Q: An isoleucine sits beside polar residues in a long loop near the N terminus of the target, enamine deaminase RidA from Pseudomonadota. What does a 93-residue minibinder need to engage this protein?

The target: MNTPVQISKPVNTPFYIAGDYGFISGITGRRGETLVPGGFEAEFTCVLERLKAMLEDNSLGLQNIAKINLFLSDMRNRARLNEMYLDFFGDHLPARTVVGVTEIARKGAVELEAVVHVRRSA

The starting binder: DGYGYLSDERFEELLRRYKEDGDLEAFKRFLFALENASDDLGEIVEKGLELLERGDREAFEEFRRLVEELAEYYPNIARRLERFLEAMEERLR

Here is the predicted structure of the unmutated complex.
Amino acid sequence: MNTPVQISKPVNTPFYIAGDYGFISGITGRRGETLVPGGFEAEFTCVLERLKAMLEDNSLGLQNIAKINLFLSDMRNRARLNEMYLDFFGDHLPARTVVGVTEIARKGAVELEAVVHVRRSA
Amino acid sequence: DGYGYLSDERFEELLRRYKEDGDLEAFKRFLFALENASDDLGEIVEKGLELLERGDREAFEEFRRLVEELAEYYPNIARRLERFLEAMEERLR
Repeated sequence: MNTPVQISKPVNTPFYIAGDYGFISGITGRRGETLVPGGFEAEFTCVLERLKAMLEDNSLGLQNIAKINLFLSDMRNRARLNEMYLDFFGDHLPARTVVGVTEIARKGAVELEAVVHVRRSA
Repeated sequence: DGYGYLSDERFEELLRRYKEDGDLEAFKRFLFALENASDDLGEIVEKGLELLERGDREAFEEFRRLVEELAEYYPNIARRLERFLEAMEERLR
């Protein structure tokens, strides 16, 4: 109500294209300024939705993804992450890393970054 | 280029759908694309969605002022939002 919007200089590029490759900055499970409620599953659902939207908004698809890096604040979620991941990616399985980290922004449960090939597959 | 969050081609298509067809979902889609443009734009997106829900002159003017402030650090995004607001302003007359 009385809280002004805080606008600051950007510190990163969300989707950086260099040659044939695009680099997607880390995506967390936020909408607006806050994490979606519901813990790991809700957050990872949001992450995957945002990833898909970014790809579509640049005329790319899941098949353009070459590498996925995933960061978990709690590695006990890895089994559930794998289930949701396979449901989402289906037959396209890019190179992948999953690691545990001490903390993710906003105390998030999961963060994803990706490398994509920006030329269209035939 | 589309600045990494939304290509110029895709932006123009969303604007066309809103401007020519009155497609509010195209405007919402653009607002959601901004969530991928910066971690700092969450409040702008929320206020834009509030504008679309209220749809009145007061909400329009509140959001327009925020877009003017945005231009200091995000001139391309501000310019794209201004184009959507111009189309919306015609509908509010």

A: Each mutant is compared with the template, meaning the best design so far. All structures and outcomes here come from a model and are plausible but untested.

Q: The starting binder has no reliable pose, so its D40, in helix 3, has no known partners. Does D40E bind better or worse?

A: Neither; predicted binding is about the same. The pose stays uncertain, and the template is unchanged.

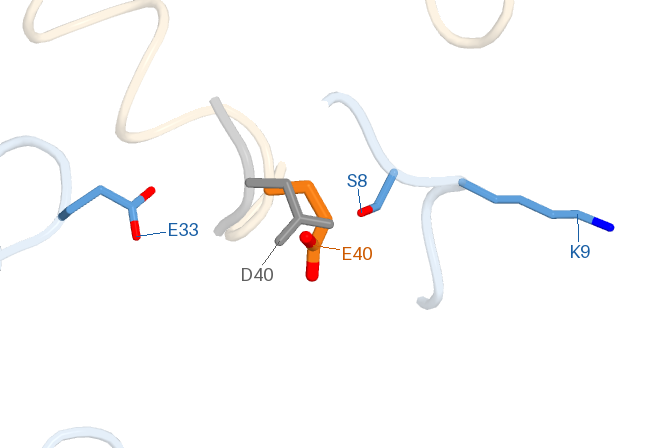
D40E near target S8, K9 and E33, with the old side chain gray, the new one orange and the target blue. Only one of the repeated predictions is pictured each time, with dashes for its possible hydrogen bonds; the text follows the consensus of the predictions, so the two can differ.

Q: Binder loop residue L6 has no known partners either. Is L6M an upgrade?

A: Yes, a predicted upgrade, and the new template. A credible pose appears, with M6 against target D57. Flexible, unbranched methionine may fit there more easily than leucine.

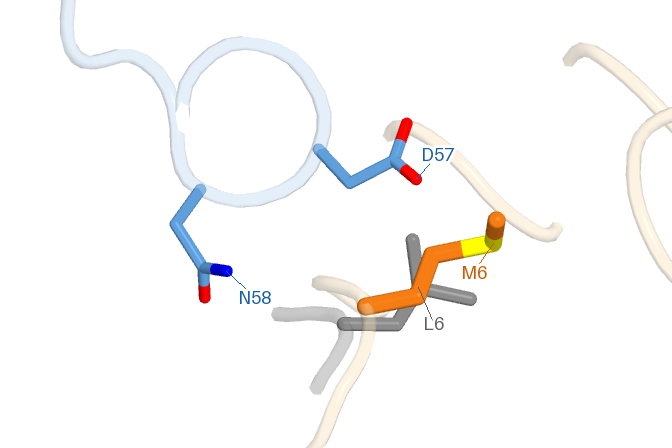
L6M with target D57 and N58.

Q: Binder R10 forms a salt bridge with target D57, D39 forms one with target R30, and Y74 rests on target I7 and P10. Does R10Q+D39H+Y74L make the binder stickier?

A: No, it is predicted to be far less sticky, with no dependable pose. Two charge pairs and an aromatic ring go at once, so the blame cannot be assigned.

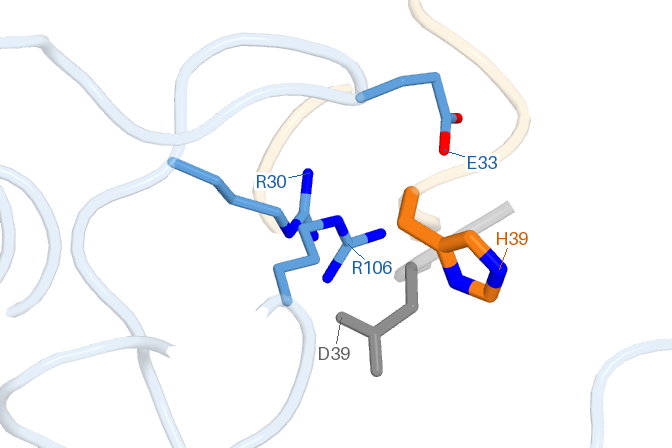
D39H with target R30, E33 and R106.

Q: Is D39E, at the helix 3 partner of target R30, worth synthesizing for tighter binding?

A: Likely yes; predicted binding improves, and it joins the template. E39 lies against target R30 and E33 and makes its salt bridge with target R106, probably thanks to its longer reach. Binder S7 gains a hydrogen bond to the target's D57 backbone, though a few other contacts lapse and binder D40 now sits near the like-charged target E33.

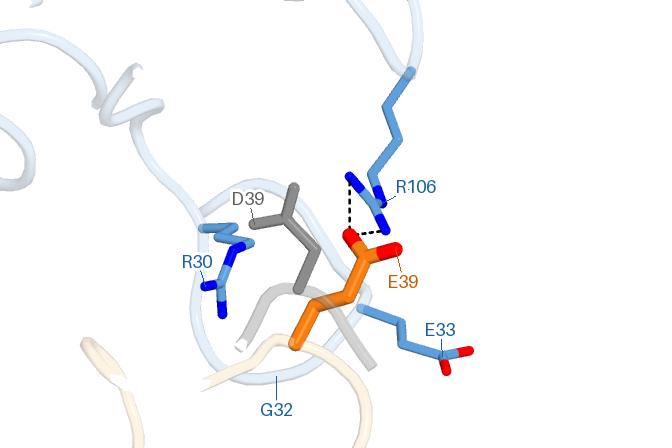
D39E with target R30, G32, E33 and R106.

Q: Binder M6 leans on target D57. Is M6F better or worse?

A: Much worse in the prediction, and the model can no longer place the binder reliably. Since leucine also gives no firm pose, this spot may need a slender chain more than hydrophobic bulk.

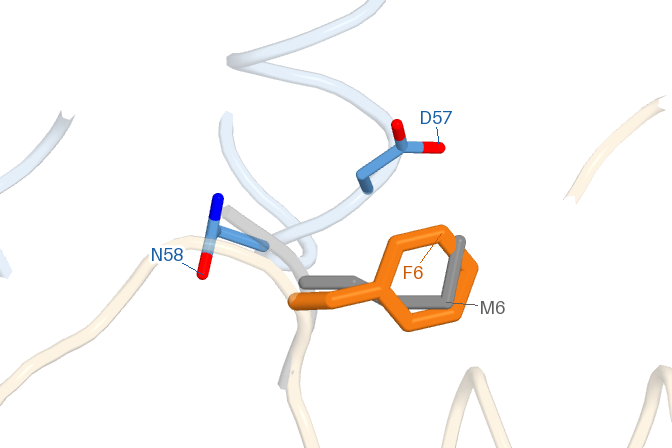
M6F with target D57 and N58.

Q: Binder loop residue Y5 only grazes target P14, M54, D57 and N58. Is Y5H an upgrade?

A: No, it is computed to be a sideways move and is not kept. The H5 backbone hydrogen-bonds to target N58, while binder F32 and E35 leave target R31. The tyrosine ring seems to contribute little.

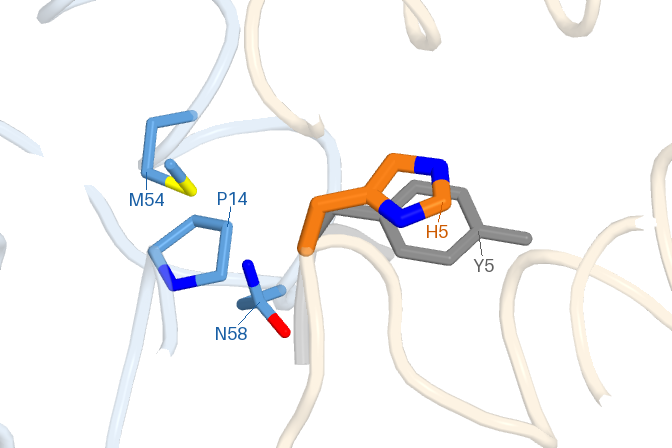
Y5H with target P14, M54 and N58.

Q: Binder R10 pairs with target D57, E39 pairs with target R106, and Y73, in helix 4, covers target I7 through P10. Is R10T+E39H+Y73I stickier?

A: No, the model has it less sticky. T10 hydrogen-bonds to the target's D57 backbone and H39 to target R106, but both salt bridges are gone. I73 reaches only target I7 and S8. Any of these losses could be responsible.

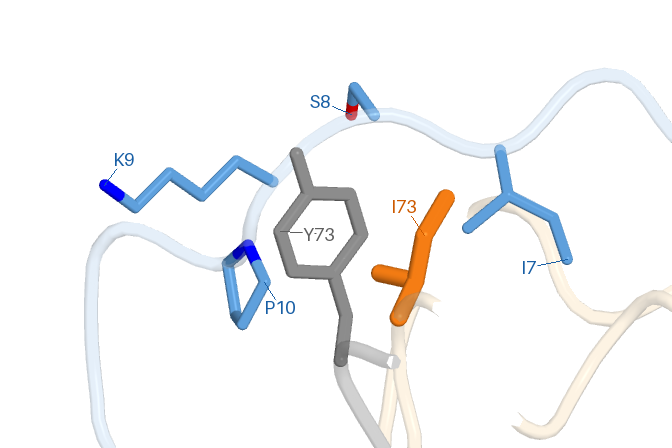
Y73I with target I7, S8, K9 and P10.

Q: Binder F32, in helix 2, lies against target R31 and A53. Is F32M worth making?

A: Probably not; predicted binding looks unchanged, so the template stands. M32 just brushes target R31, suggesting that the ring's contacts are dispensable.

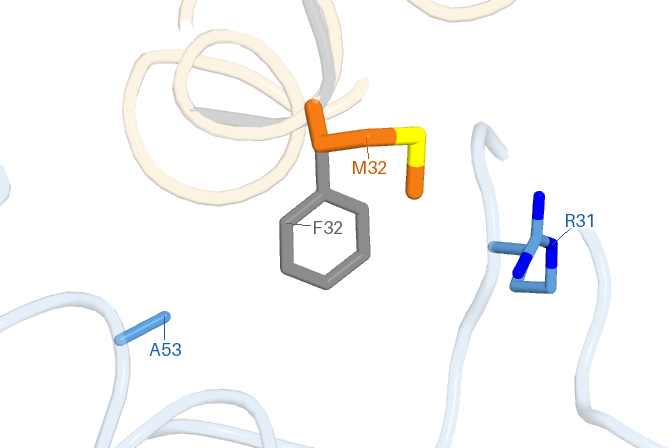
F32M with target R31 and A53.

Q: Binder L41, in helix 3, has only slight contact with target I7. Does L41E bind better or worse?

A: Worse; predicted binding drops. E41 forms a salt bridge with target R30, but binder E39 stops packing against target R30 and E33. The new charge pair may come at the price of disturbing its neighbors.

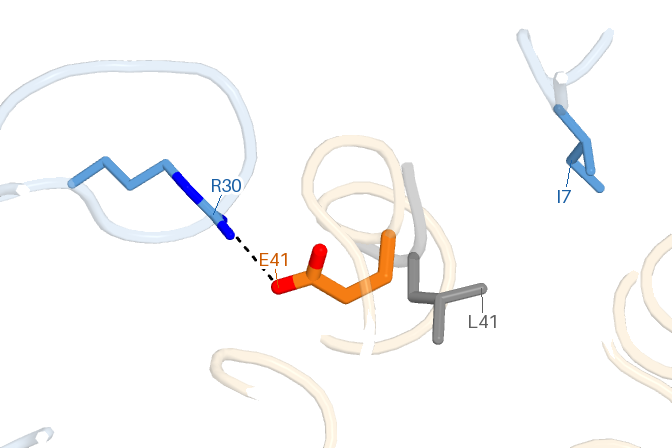
L41E with target I7 and R30.

Q: In binder helix 4, E69 skims target V5, and Y73 spans target I7 through P10. Is E69Q+Y73F an upgrade?

A: No, the prediction is level, and neither mutation is kept. Q69 lightly touches target V5 and I7, and F73 covers the same four residues as tyrosine. The ring probably matters more than its hydroxyl.

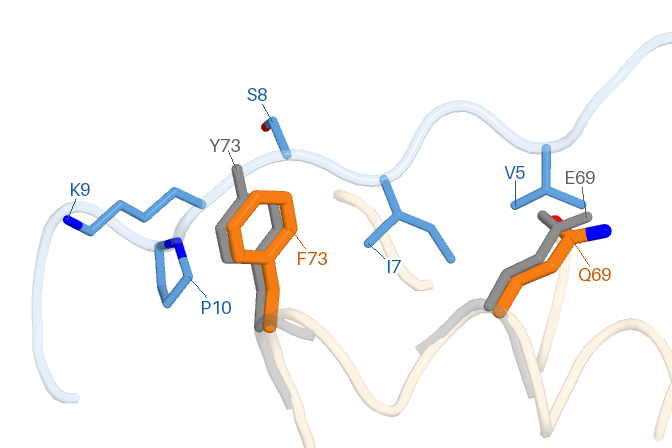
E69Q+Y73F with target V5, I7, S8, K9 and P10.

Q: Binder M6 sits on target D57, and R29, in helix 2, forms salt bridges with target E56 and D57. Is M6P+R29Y stickier?

A: No, far less sticky by prediction, and the pose becomes uncertain. Proline constrains the loop and tyrosine removes a positive charge facing two acids; either could explain it.

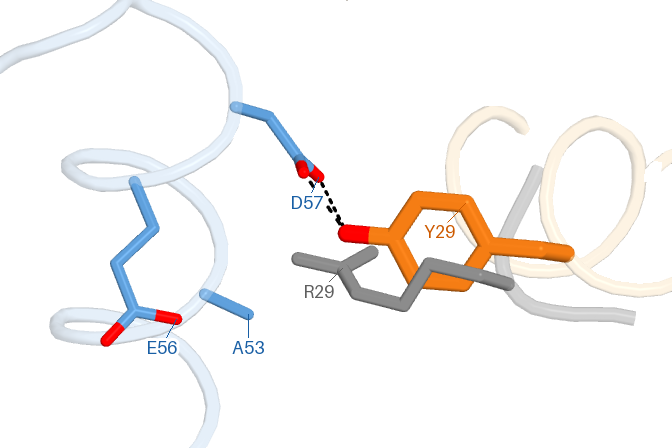
R29Y with target A53, E56 and D57.

Q: Binder G2 grazes target F15, Y16 and I17. Binder D40 hydrogen-bonds to target S8 and lies near target E33. Is G2N+D40S worth synthesizing?

A: Likely yes; it is expected to bind better and becomes the template. N2 has no consistent partner here. S40 nestles against target I7 and S8, and both it and binder Y74 hydrogen-bond to the S8 backbone. Removing an acid near target E33 may help, although binder E39 now approaches that residue and neither mutation is tested alone.

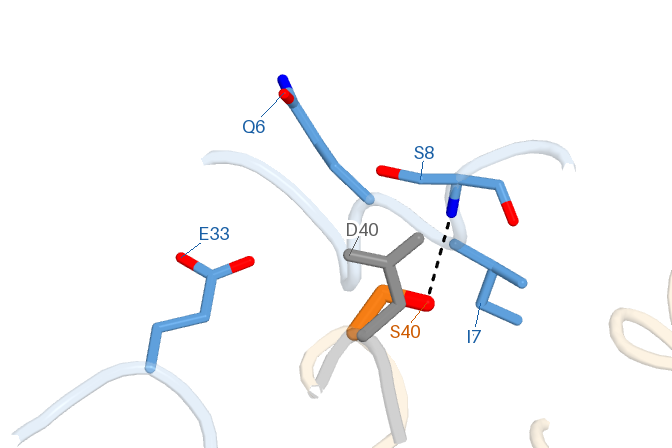
D40S with target Q6, I7, S8 and E33.

Q: Binder loop residue S7 bonds to the target's D57 backbone through both its own backbone and its hydroxyl. Is S7A better or worse?

A: Neither, according to the model, so serine stays. A7 keeps the bond between backbones, which suggests the hydroxyl is optional.

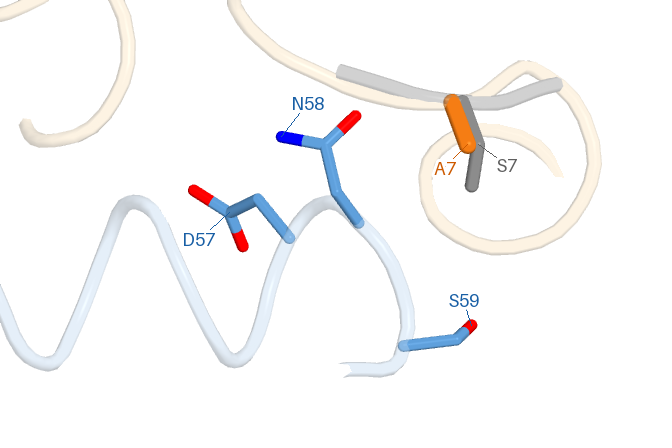
S7A with target D57, N58 and S59.

Q: Binder loop residue Y74 rests on target I7 and P10 and bonds to the S8 backbone. Is Y74K an upgrade?

A: No, it is a large predicted downgrade. K74 hardly reaches target P10, and binder S40 loses its contact with target I7 and its bond to the S8 backbone. Tyrosine probably anchors this loop, offering a flat nonpolar face and a hydroxyl that lysine cannot replace.

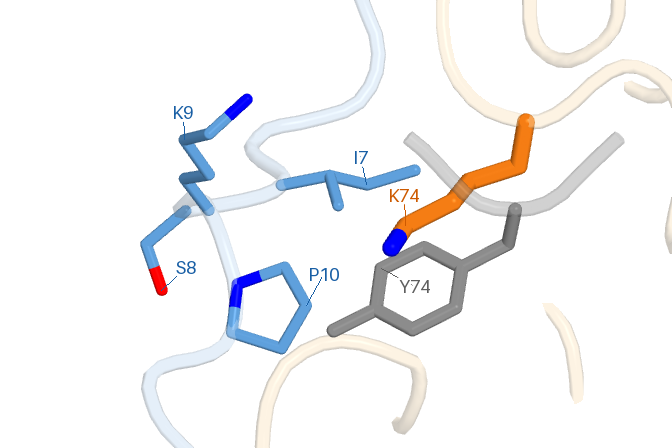
Y74K with target I7, S8, K9 and P10.

Q: Binder S40 touches target I7 and S8 and bonds to the S8 backbone. Does S40L make it stickier?

A: No, it is modelled as less sticky. L40 contacts only target S8, without the hydrogen bond, and binder Y73 comes off target P10. A small polar side chain seems to let the target loop settle closer.

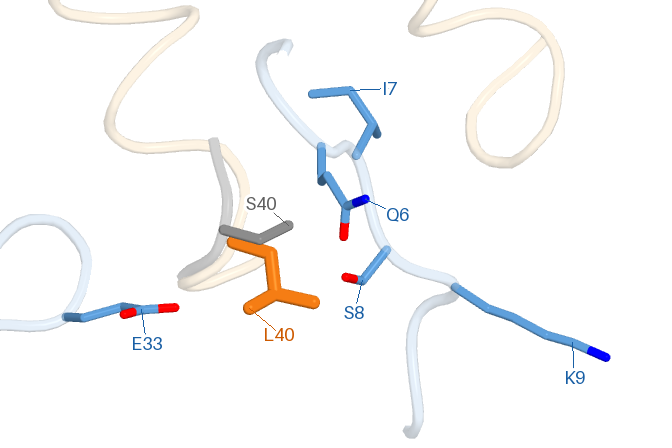
S40L with target Q6, I7, S8, K9 and E33.

Q: Binder F32 by now has no consistent partner. In helix 3, G42 grazes target G32, and E43 lies on target V5. Is F32R+G42A+E43R worth making?

A: Likely yes; predicted binding improves, and all three are kept. R32 has no regular contact, A42 packs against target G32, and R43 extends over target T3, V5 and E33, forming a salt bridge with E33. The binder's N36 backbone gains bonds to target R30 and R50, while binder R10 loses its salt bridge. Charge complementarity and closer packing are plausible causes, but the credit cannot be divided.

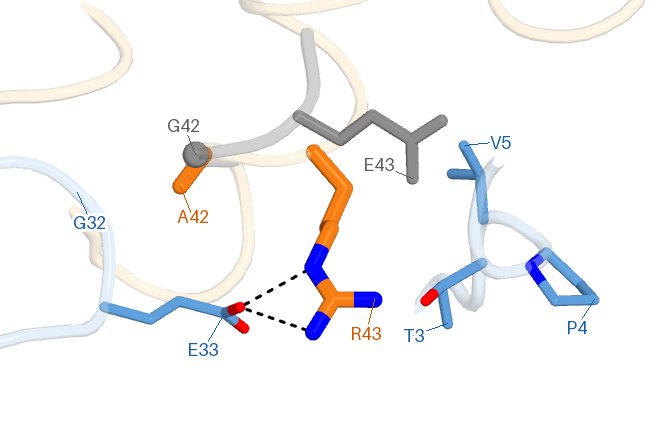
E43R+G42A with target T3, P4, V5, G32 and E33.

Q: Which design comes out best overall?

A: That last mutant, which carries G2N+L6M+F32R+D39E+D40S+G42A+E43R. It has a confidently modelled interface and is predicted to bind far better than the start.

Its sequence: DNYGYMSDERFEELLRRYKEDGDLEAFKRFLRALENASESLARIVEKGLELLERGDREAFEEFRRLVEELAEYYPNIARRLERFLEAMEERLR

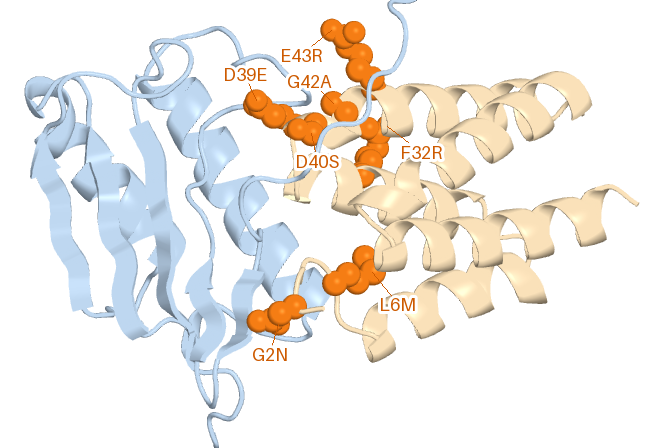
The final complex, with the target pale blue, the binder pale orange and side chains that differ from the start as orange spheres.

Q: What does this target want from a binder?

A: The predictions favor nonpolar cover for the target loop from V5 to P10. Binder I44, L66 and L70 meet V5 or I7, and aromatic rings at binder 73 and 74 lie along the loop. Tyrosine or phenylalanine serves at 73, while Y74 adds a backbone hydrogen bond. Nearby, binder 40 does best small and polar.

Around target R30, G32, E33 and R106, they favor glutamate at binder 39 and, on evidence from a combined mutant, alanine at 42 and arginine at 43. Binder E35 and N36 add hydrogen bonds to target R30, G32 and R50. At target D57 they favor methionine at binder 6, with a backbone bond from position 7. The binder's N terminus adds another, from G4 to target F15.

They argue against phenylalanine at binder 6, leucine at 40, glutamate at 41 and lysine at 74. Mutants that replace binder R10 or R29 also fare poorly in the model, though always alongside other mutations.